Our target is a GTP cyclohydrolase from Actinomycetes, or possibly one domain of it.

Target sequence: MFLLLLHYDDGVLGELDALIPEHYAYVDRHMEAGTFLLTARRDPRVGGVILADGTDRARIEEITAEDPFLRTGRVRYEIIAIEPTRSALAGITV

Starting nanobody, numbered sequentially along the chain: QVQLVETGGGLVQPGGSLRLSCAASGFTGPIYGSGWARQVPGKGLEWVSYIYSSGDIYYQDSVKGRFTISRDNAKSTVYLQMNSLKPEDTAVYYCATISFDSSRGIVELSWGQGTQVTVSS

A model of the two together, with the target as the first chain:
């Protein structure tokens, strides 16, 4: 399982807002595939968070590289491998 | 540090051809996508073409049928074949890659320094 942290450069929010339809289409494809389990906007809006299922790190890297937000050159994905220890959420294998 | 080196720019007459090359080095993980953007004088940066890790390809409408993107994964190199060049294609062409930095755990886009393409009679 992976925690995906999106990091935004300062002043990019207007450019990201123009890309939201493409970004949500990307997110929805991977939610329908069962890879993305949860997506969230950070508050304040300096990035985002995605909880991703799977064990193949190279596949998760490939999936994150598909995000239209990366084409701005002002967004980065940080990929953190995690092992769930407890969950109140359905669909999480502990 | 990822470094991208563009070559193949220059001065060409309308209707001519150029082939751009972009060699990537200094990466610590896989490259997941590569492409070309251009800075047209007096305009913003615009994407020209991009090849995804899946092999899917994007072309801007104004270059479709004239430009061809290709890659050589063994050489970490991406190419842009530009045929039937027009004065409107005059720009600085930048190579870009999306890659994984294994030391930071980060997926991000990197830019080259650019190569000038001038189409003039």
């Amino acid at each position: 399982m992976f925690l995906l942290l999106l990091h935004y450069d300062d002043g990019v929010l207007g450019e990201l807002d123009a890309l939201i339809p493409e970004h949500y289409a990307y997110v929805d494809r991977h939610m329908e595939a069962g890879t993305f389990l949860l997506t969230a906007r950070r508050d304040p809006r300096v990035g985002g968070v995605i909880l991703a299922d799977g064990t193949d790190r190279a596949r998760i890297e490939e999936i994150t590289a598909e995000d239209p937000f990366l084409r701005t050159g002002r967004v980065r994905y940080e990929i953190i491998a995690i092992e769930p220890t407890r969950s109140a959420l359905a669909g999480i294998t502990v | 540090q990822v470094q991208l080196v563009e070559t193949g720019g220059g001065l060409v007459q309308p209707g001519g051809s150029l082939r751009l090359s972009c060699a990537a080095s200094g990466f610590t993980g896989p490259i997941y996508g590569s492409g070309w953007a251009r800075q047209v004088p007096g305009k913003g940066l615009e994407w020209v073409s991009y090849i995804y890790s899946s092999g899917d390809i994007y072309y801007q409408d104004s270059v479709k049928g004239r430009f061809t993107i290709s890659r050589d994964n063994a050489k970490s190199t991406v190419y842009l074949q530009m045929n039937s060049l027009k004065p409107e294609d005059t720009a600085v062409y930048y190579c870009a890659t999306i890659s994984f930095d294994s030391s930071r755990g980060i997926v991000e886009l990197s830019w080259g320094q650019g190569t000038q393409v001038t189409v003039s009679s």

Every structure and every effect you will hear about is computed, and none has been confirmed by experiment.

We begin with Y52->D and L109->Y, which together likely make the nanobody a much looser binder. In the starting design, Y52 in CDR2 only grazes the target's R71, while L109 in CDR3 rests against the target's G73. The variant has no reliable predicted pose, so we cannot see which replacement causes the trouble. The starting design remains our parent sequence, the one we build on and compare against.

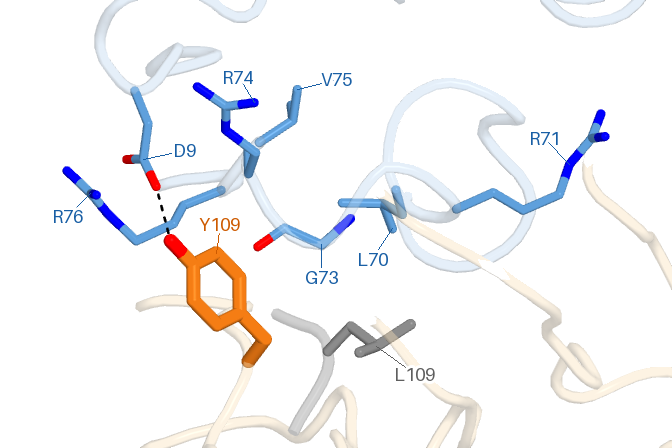
L109->Y near the target's L70, R71 and G73, with the old side chain in gray, the new one in orange and target residues in blue. Each close-up shows one of several predicted models, with close polar atoms joined by dashes; the text follows the consensus of the predictions, so the two can differ.

If you make P30->K and Y32->I in CDR1, predicted binding goes down. The proline hardly reaches the target's E61, and the lysine forms a salt bridge with it. But Y32 hydrogen bonds to that glutamate and lies across the target's E61, E62 and A65, whereas isoleucine gives up the bond and the A65 contact. The binder's V107 also shifts from E61 and A65 to the target's I79. A new salt bridge does not guarantee a net gain.

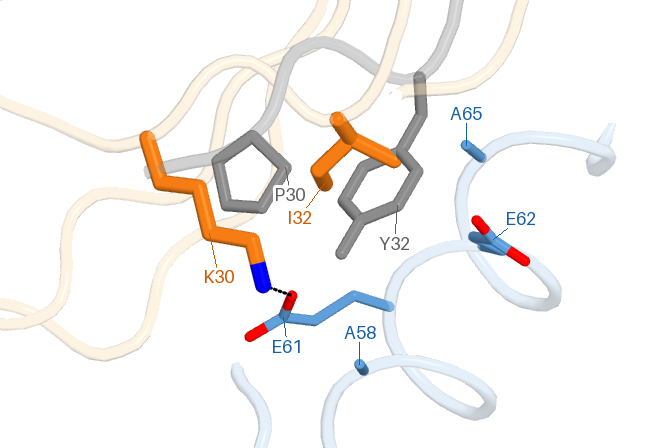
P30->K and Y32->I beside the target's E61, E62 and A65.

From what the model says, I98->L likely diminishes binding sharply. I98, in CDR3, sits against the target's A65 and L70, a hydrophobic patch on its helical surface. Leucine is just as greasy and differs only in where it branches, yet the complex can no longer be placed with confidence. I infer that shape matters here as well as hydrophobicity.

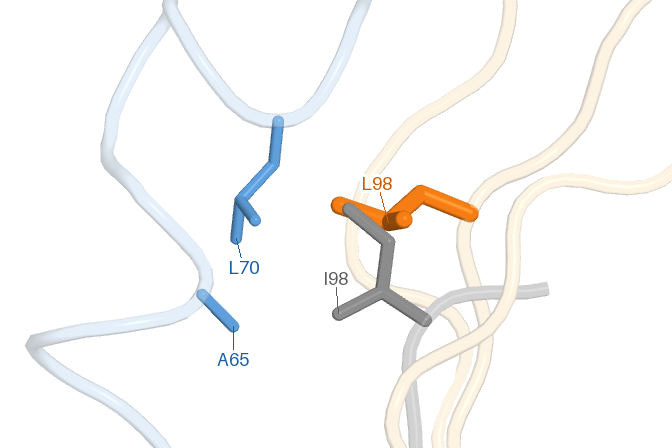
I98->L next to the target's A65 and L70.

In the E108->V variant, the predicted interaction is greatly weakened. The binder's E108 lies against the target's R76, and with valine no dependable pose emerges. A short, branched side chain may be a poor substitute for a longer, flexible one beside that arginine, and the favorable charge is gone too.

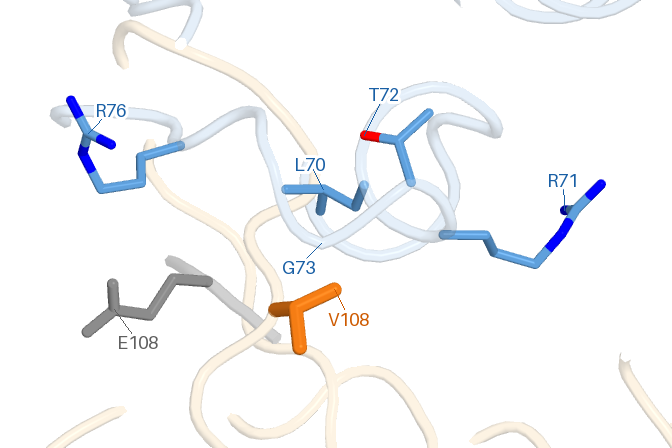
E108->V, laid onto the parent's pose, near the target's R71, G73 and R76.

Y32->T with I98->T likely makes a far looser binder. The original residues both touch the target's A65, with the tyrosine extending to E61 and E62 and the isoleucine to L70. The model cannot settle on a pose for the variant. Two small, polar threonines plausibly leave this helical surface poorly covered.

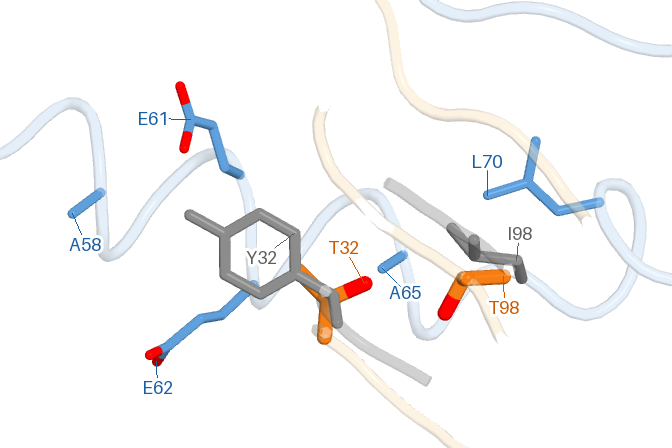
Y32->T and I98->T with the target's E61, E62, A65 and L70.

If you make I98->K and I106->Q, expected binding drops steeply. The first puts a charge where the binder meets the target's A65 and L70. The second puts an amide where I106 rests on the target's strand residues R76 and E78. With the pose uncertain we cannot divide the blame, though burying lysine against a hydrophobic patch is usually costly.

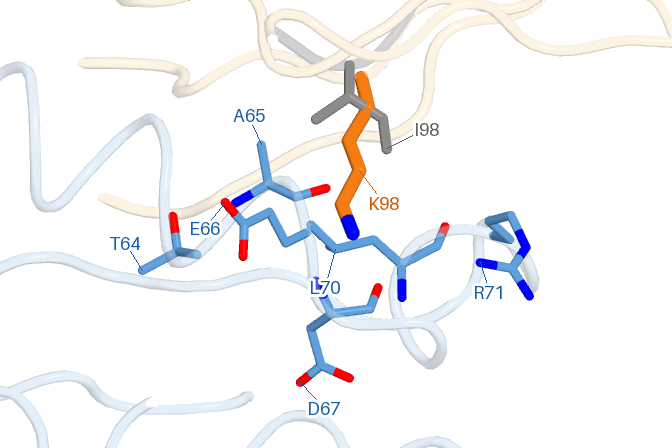
I98->K, laid onto the parent's pose, near the target's A65 and L70.

According to the model, S53->M with R104->M likely reduces binding a great deal. S53 in CDR2 hydrogen bonds to the target's E62, which methionine cannot do in the same way, while R104 in CDR3 only brushes the target's R76. No trustworthy pose comes back, so the cause stays open.

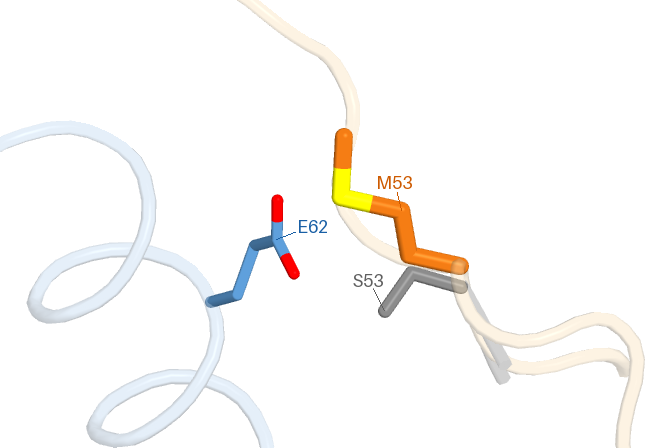
S53->M beside the target's E62.

In the Y32->M variant, the computed interaction is weakened. Methionine still touches the target's E61 and A65, but loses the tyrosine's hydrogen bond to E61 and its contact with E62. The binder's F100 and V107 pick up the target's I79, and V107 leaves E61. Since this replacement comes alone, it suggests that a flexible hydrophobic chain cannot match the tyrosine's broad ring and polar tip.

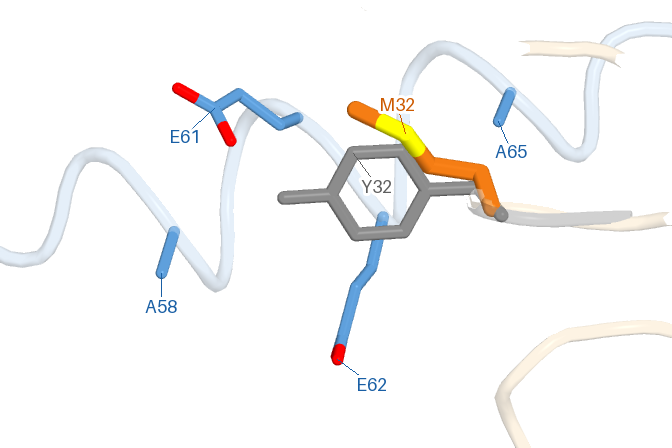
Y32->M with the target's E61, E62 and A65.

F100->L, in CDR3, likely makes the nanobody a tighter binder. Both side chains pack against the target's E61. The variant actually loses the bond from the binder's S53 to the target's E62, and the contact from its V107 to E61, so the contacts do not explain the gain. Perhaps leucine simply fits more comfortably. We carry L100 forward in a new parent sequence.

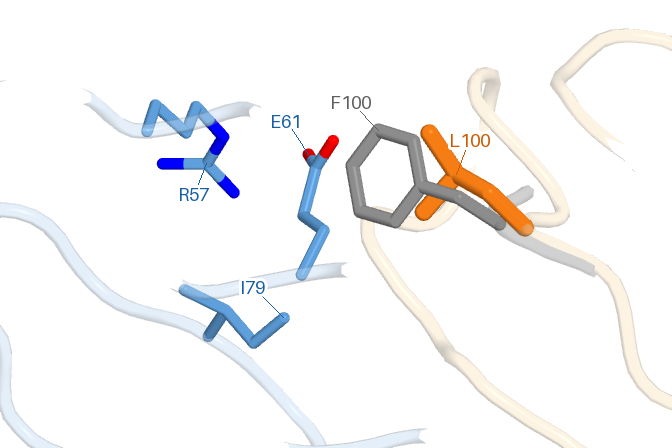
F100->L among the target's R57, E61 and I79.

If you make Y52->V and L109->F in this parent, predicted binding falls a long way. Valine at 52 keeps no stable contact, where tyrosine just reached the target's R71. L109 here touches both R71 and G73 on the target, and phenylalanine retains only G73. Twice now, shrinking 52 while making 109 aromatic has fared badly, but neither variant separates the two.

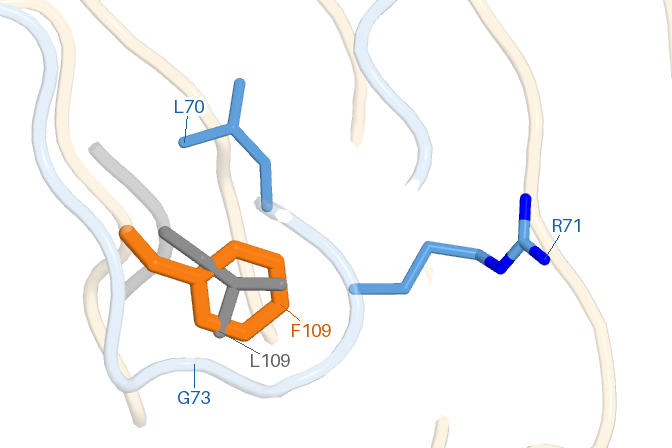
L109->F near the target's L70, R71 and G73.

The model indicates that Y32->R with E108->R likely diminishes binding severely. Arginine at 32 might seem a natural partner for the target's E61 and E62, but it removes the ring that covers them and A65. Arginine at 108 would bring a positive charge toward the target's R76. Either could hurt, and the predicted pose is too uncertain to tell.

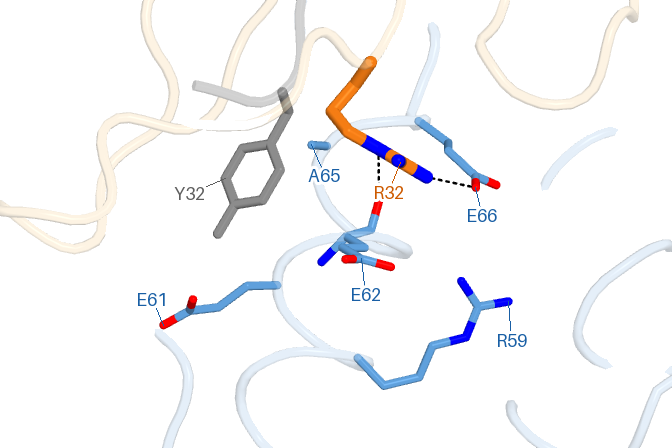
Y32->R near the target's E61, E62, A65 and E66.

In the variant with L100->N and E108->M, the modelled interaction is weaker. Asparagine keeps the contact with the target's E61 and adds a hydrogen bond to it, and the binder's V107 returns to E61 too. Methionine lies on the target's R76 as glutamate did. The cost may lie in stripping water from the amide, or in losing the negative charge near R76.

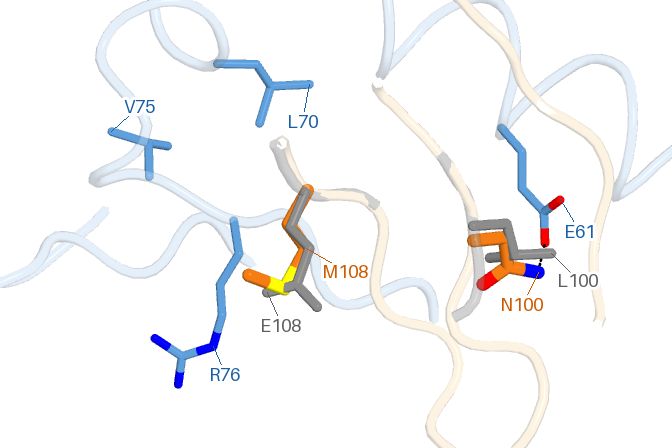
L100->N and E108->M with the target's E61 and R76.

G105->S with I106->F likely gives us a tighter binder. Residue 105 hydrogen bonds to the target's I79, backbone to backbone, both before and after. Together with the bond from the binder's V107 to the target's Y77, this pairs CDR3 with a target strand. Phenylalanine keeps the isoleucine's contacts with the target's R76 and E78 and extends to H7, so it may cover that surface better. The binder's R104 also gains a backbone hydrogen bond to the target's R57, and V107 regains E61. Both replacements join the parent sequence.

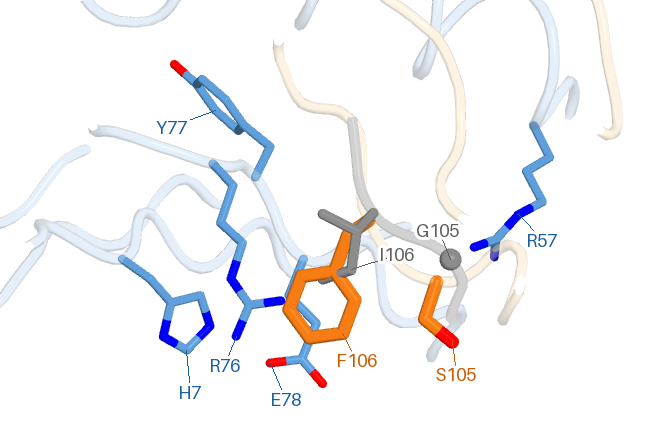
G105->S and I106->F with the target's H7, R57, R76, Y77 and E78.

If you make G33->M and Y52->F, predicted binding goes up. Glycine 33 in CDR1 has no steady contact, whereas methionine reaches the target's R71. At 52, the ring loses its hydroxyl and goes from skimming R71 to resting on the target's E66. Arginine and glutamate have hydrocarbon stems beneath their charges, and covering those could explain the gain. We keep both, without knowing which contributes more.

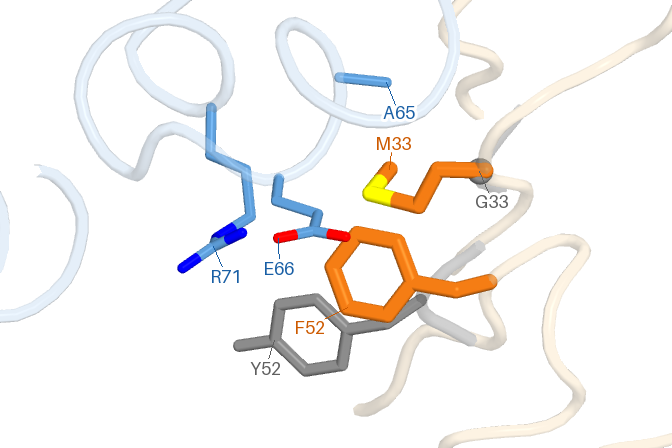
G33->M and Y52->F beside the target's A65, E66 and R71.

Going by the model, I98->A with L100->Y likely lessens binding. Alanine scarcely reaches the target's A65 and L70. Tyrosine stays on the target's E61 and adds a hydrogen bond to R57, while the binder's R104 comes close to the like charge of the target's R76. The drop is milder than with leucine at 98, perhaps because a gap is easier to bear than a misfit, although the parents differ.

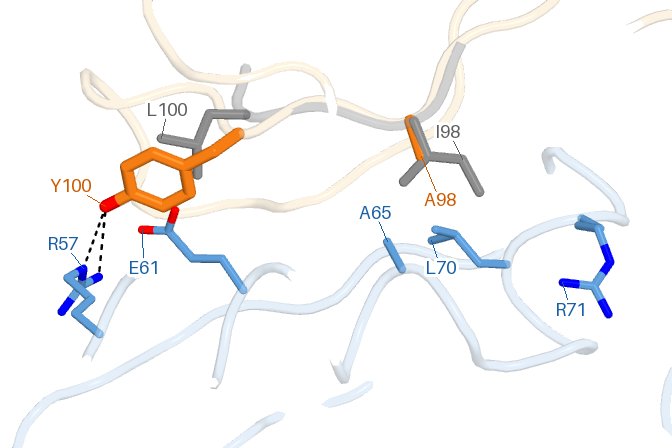
I98->A and L100->Y with the target's R57, E61, A65 and L70.

In the variant with I98->T and F106->L, the predicted interaction is much weakened. Threonine holds the target's A65 but lets go of L70, and leucine holds E78 but lets go of H7 and R76. The losses spread, with the binder's S53, V107 and L109 parting from the target's E62, E61 and R71, respectively. Trimming both side chains seems to loosen the interface more widely.

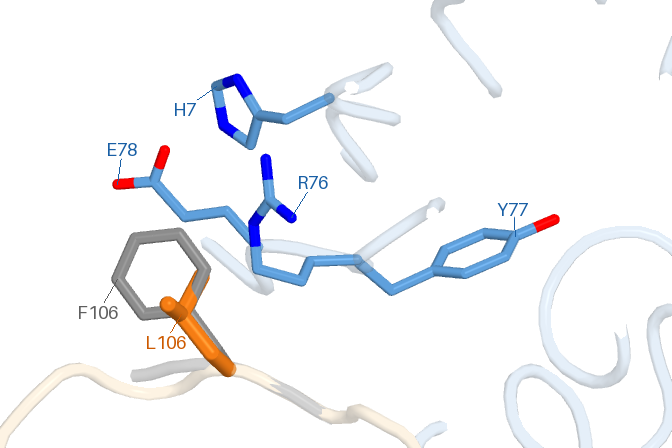
F106->L near the target's H7, R76 and E78.

Y32->W with Y50->K likely produces a much looser binder. Tryptophan still covers the target's E61, E62 and A65, but without the hydrogen bond to E61. In this parent, Y50 in CDR2 packs against the target's R71 and hydrogen bonds to it, and lysine offers a repelling charge instead. The binder's M33 loses R71, its framework W47 loses a bond to the R71 backbone, and F52 leaves the target's E66. That pattern casts suspicion on the lysine, though it is not tested alone.

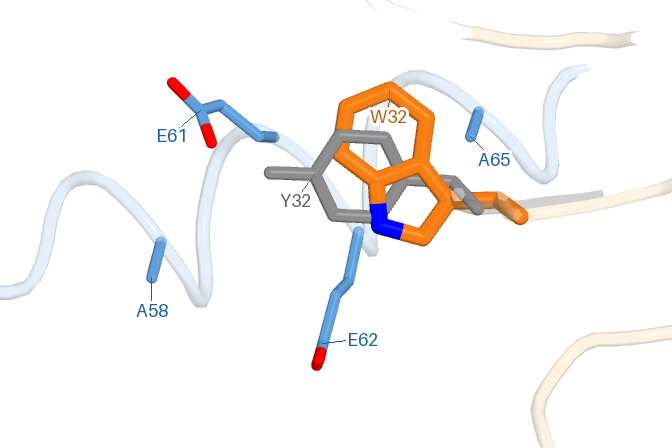
Y32->W with the target's E61, E62 and A65.

If you make S105->G, restoring the original residue, predicted binding stays about where it is. Glycine only skims the target's Y77, E78 and I79, and the backbone bond to I79 lapses. The binder's F106 leaves the target's H7, and its R104 approaches the target's R76. Those details seem to matter little, which suggests that the earlier gain owed more to F106 than to serine. The parent keeps S105.

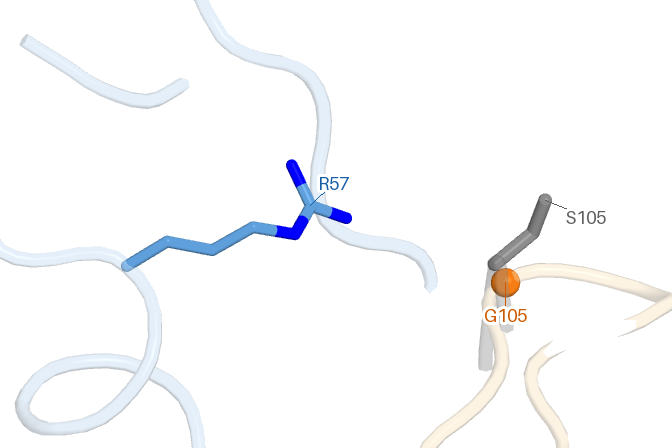
S105->G near the target's R57.

From what the model says, F106->E likely has little effect on binding. Glutamate gives up the ring's contact with the target's H7, but forms a salt bridge with R76 and packs on Y77 and E78, while the binder's E108 regains R76. It also sits near the negative charge of the target's E78, so gains and costs may roughly cancel. The parent keeps F106.

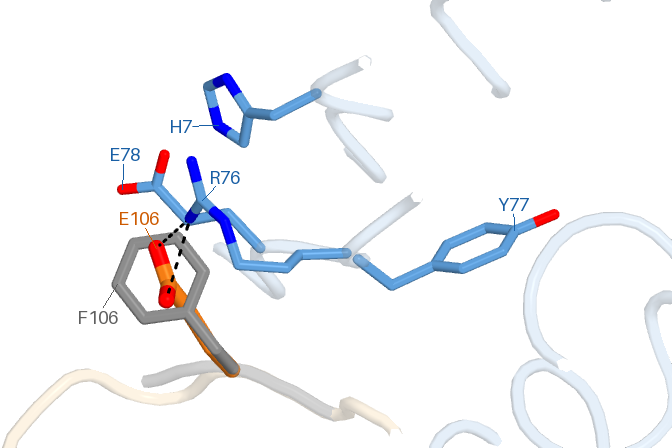
F106->E among the target's H7, R76, Y77 and E78.

The best design overall therefore carries G33->M, Y52->F, F100->L, G105->S and I106->F. It has a confidently modelled interface and is predicted to bind far better than the starting nanobody.

Final sequence: QVQLVETGGGLVQPGGSLRLSCAASGFTGPIYMSGWARQVPGKGLEWVSYIFSSGDIYYQDSVKGRFTISRDNAKSTVYLQMNSLKPEDTAVYYCATISLDSSRSFVELSWGQGTQVTVSS

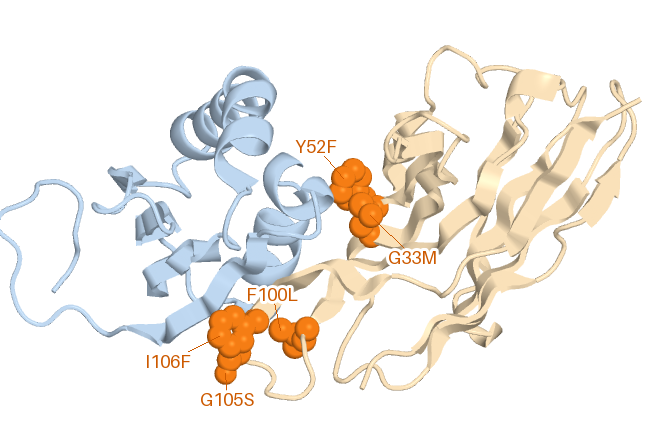
The whole final complex, with the target in pale blue, the binder in pale orange and the side chains that differ from the start as orange spheres.

So what does this target want? On its helical surface, the predictions favor tyrosine at binder position 32, across the target's E61, E62 and A65, and isoleucine at 98, against A65 and L70. Every variant that changes either does worse. Beside the target's E61, they prefer leucine at 100 to phenylalanine.

Around the target's R71, they favor uncharged side chains, with the binder's M33, W47, Y50 and L109 packing on it and W47 and Y50 adding hydrogen bonds. Nearby, the binder's F52 covers the target's E66 and S53 bonds to E62. Much of that evidence comes from paired replacements, or from contacts alone.

Along the target's strand, they favor a CDR3 that pairs through its backbone, with V107 bonded to the target's Y77. Position 105 accepts serine or glycine, and 106 can meet the target's R76 with either an aromatic ring or a glutamate. Glutamate is best kept at 108.

Finally, the predictions argue against reshaping or shrinking 98, against valine at 108 and, more tentatively, against positive charges facing the target's R71 or R76. They also caution against giving up close packing for an extra hydrogen bond or salt bridge, since several variants gain one and still have weaker predicted binding.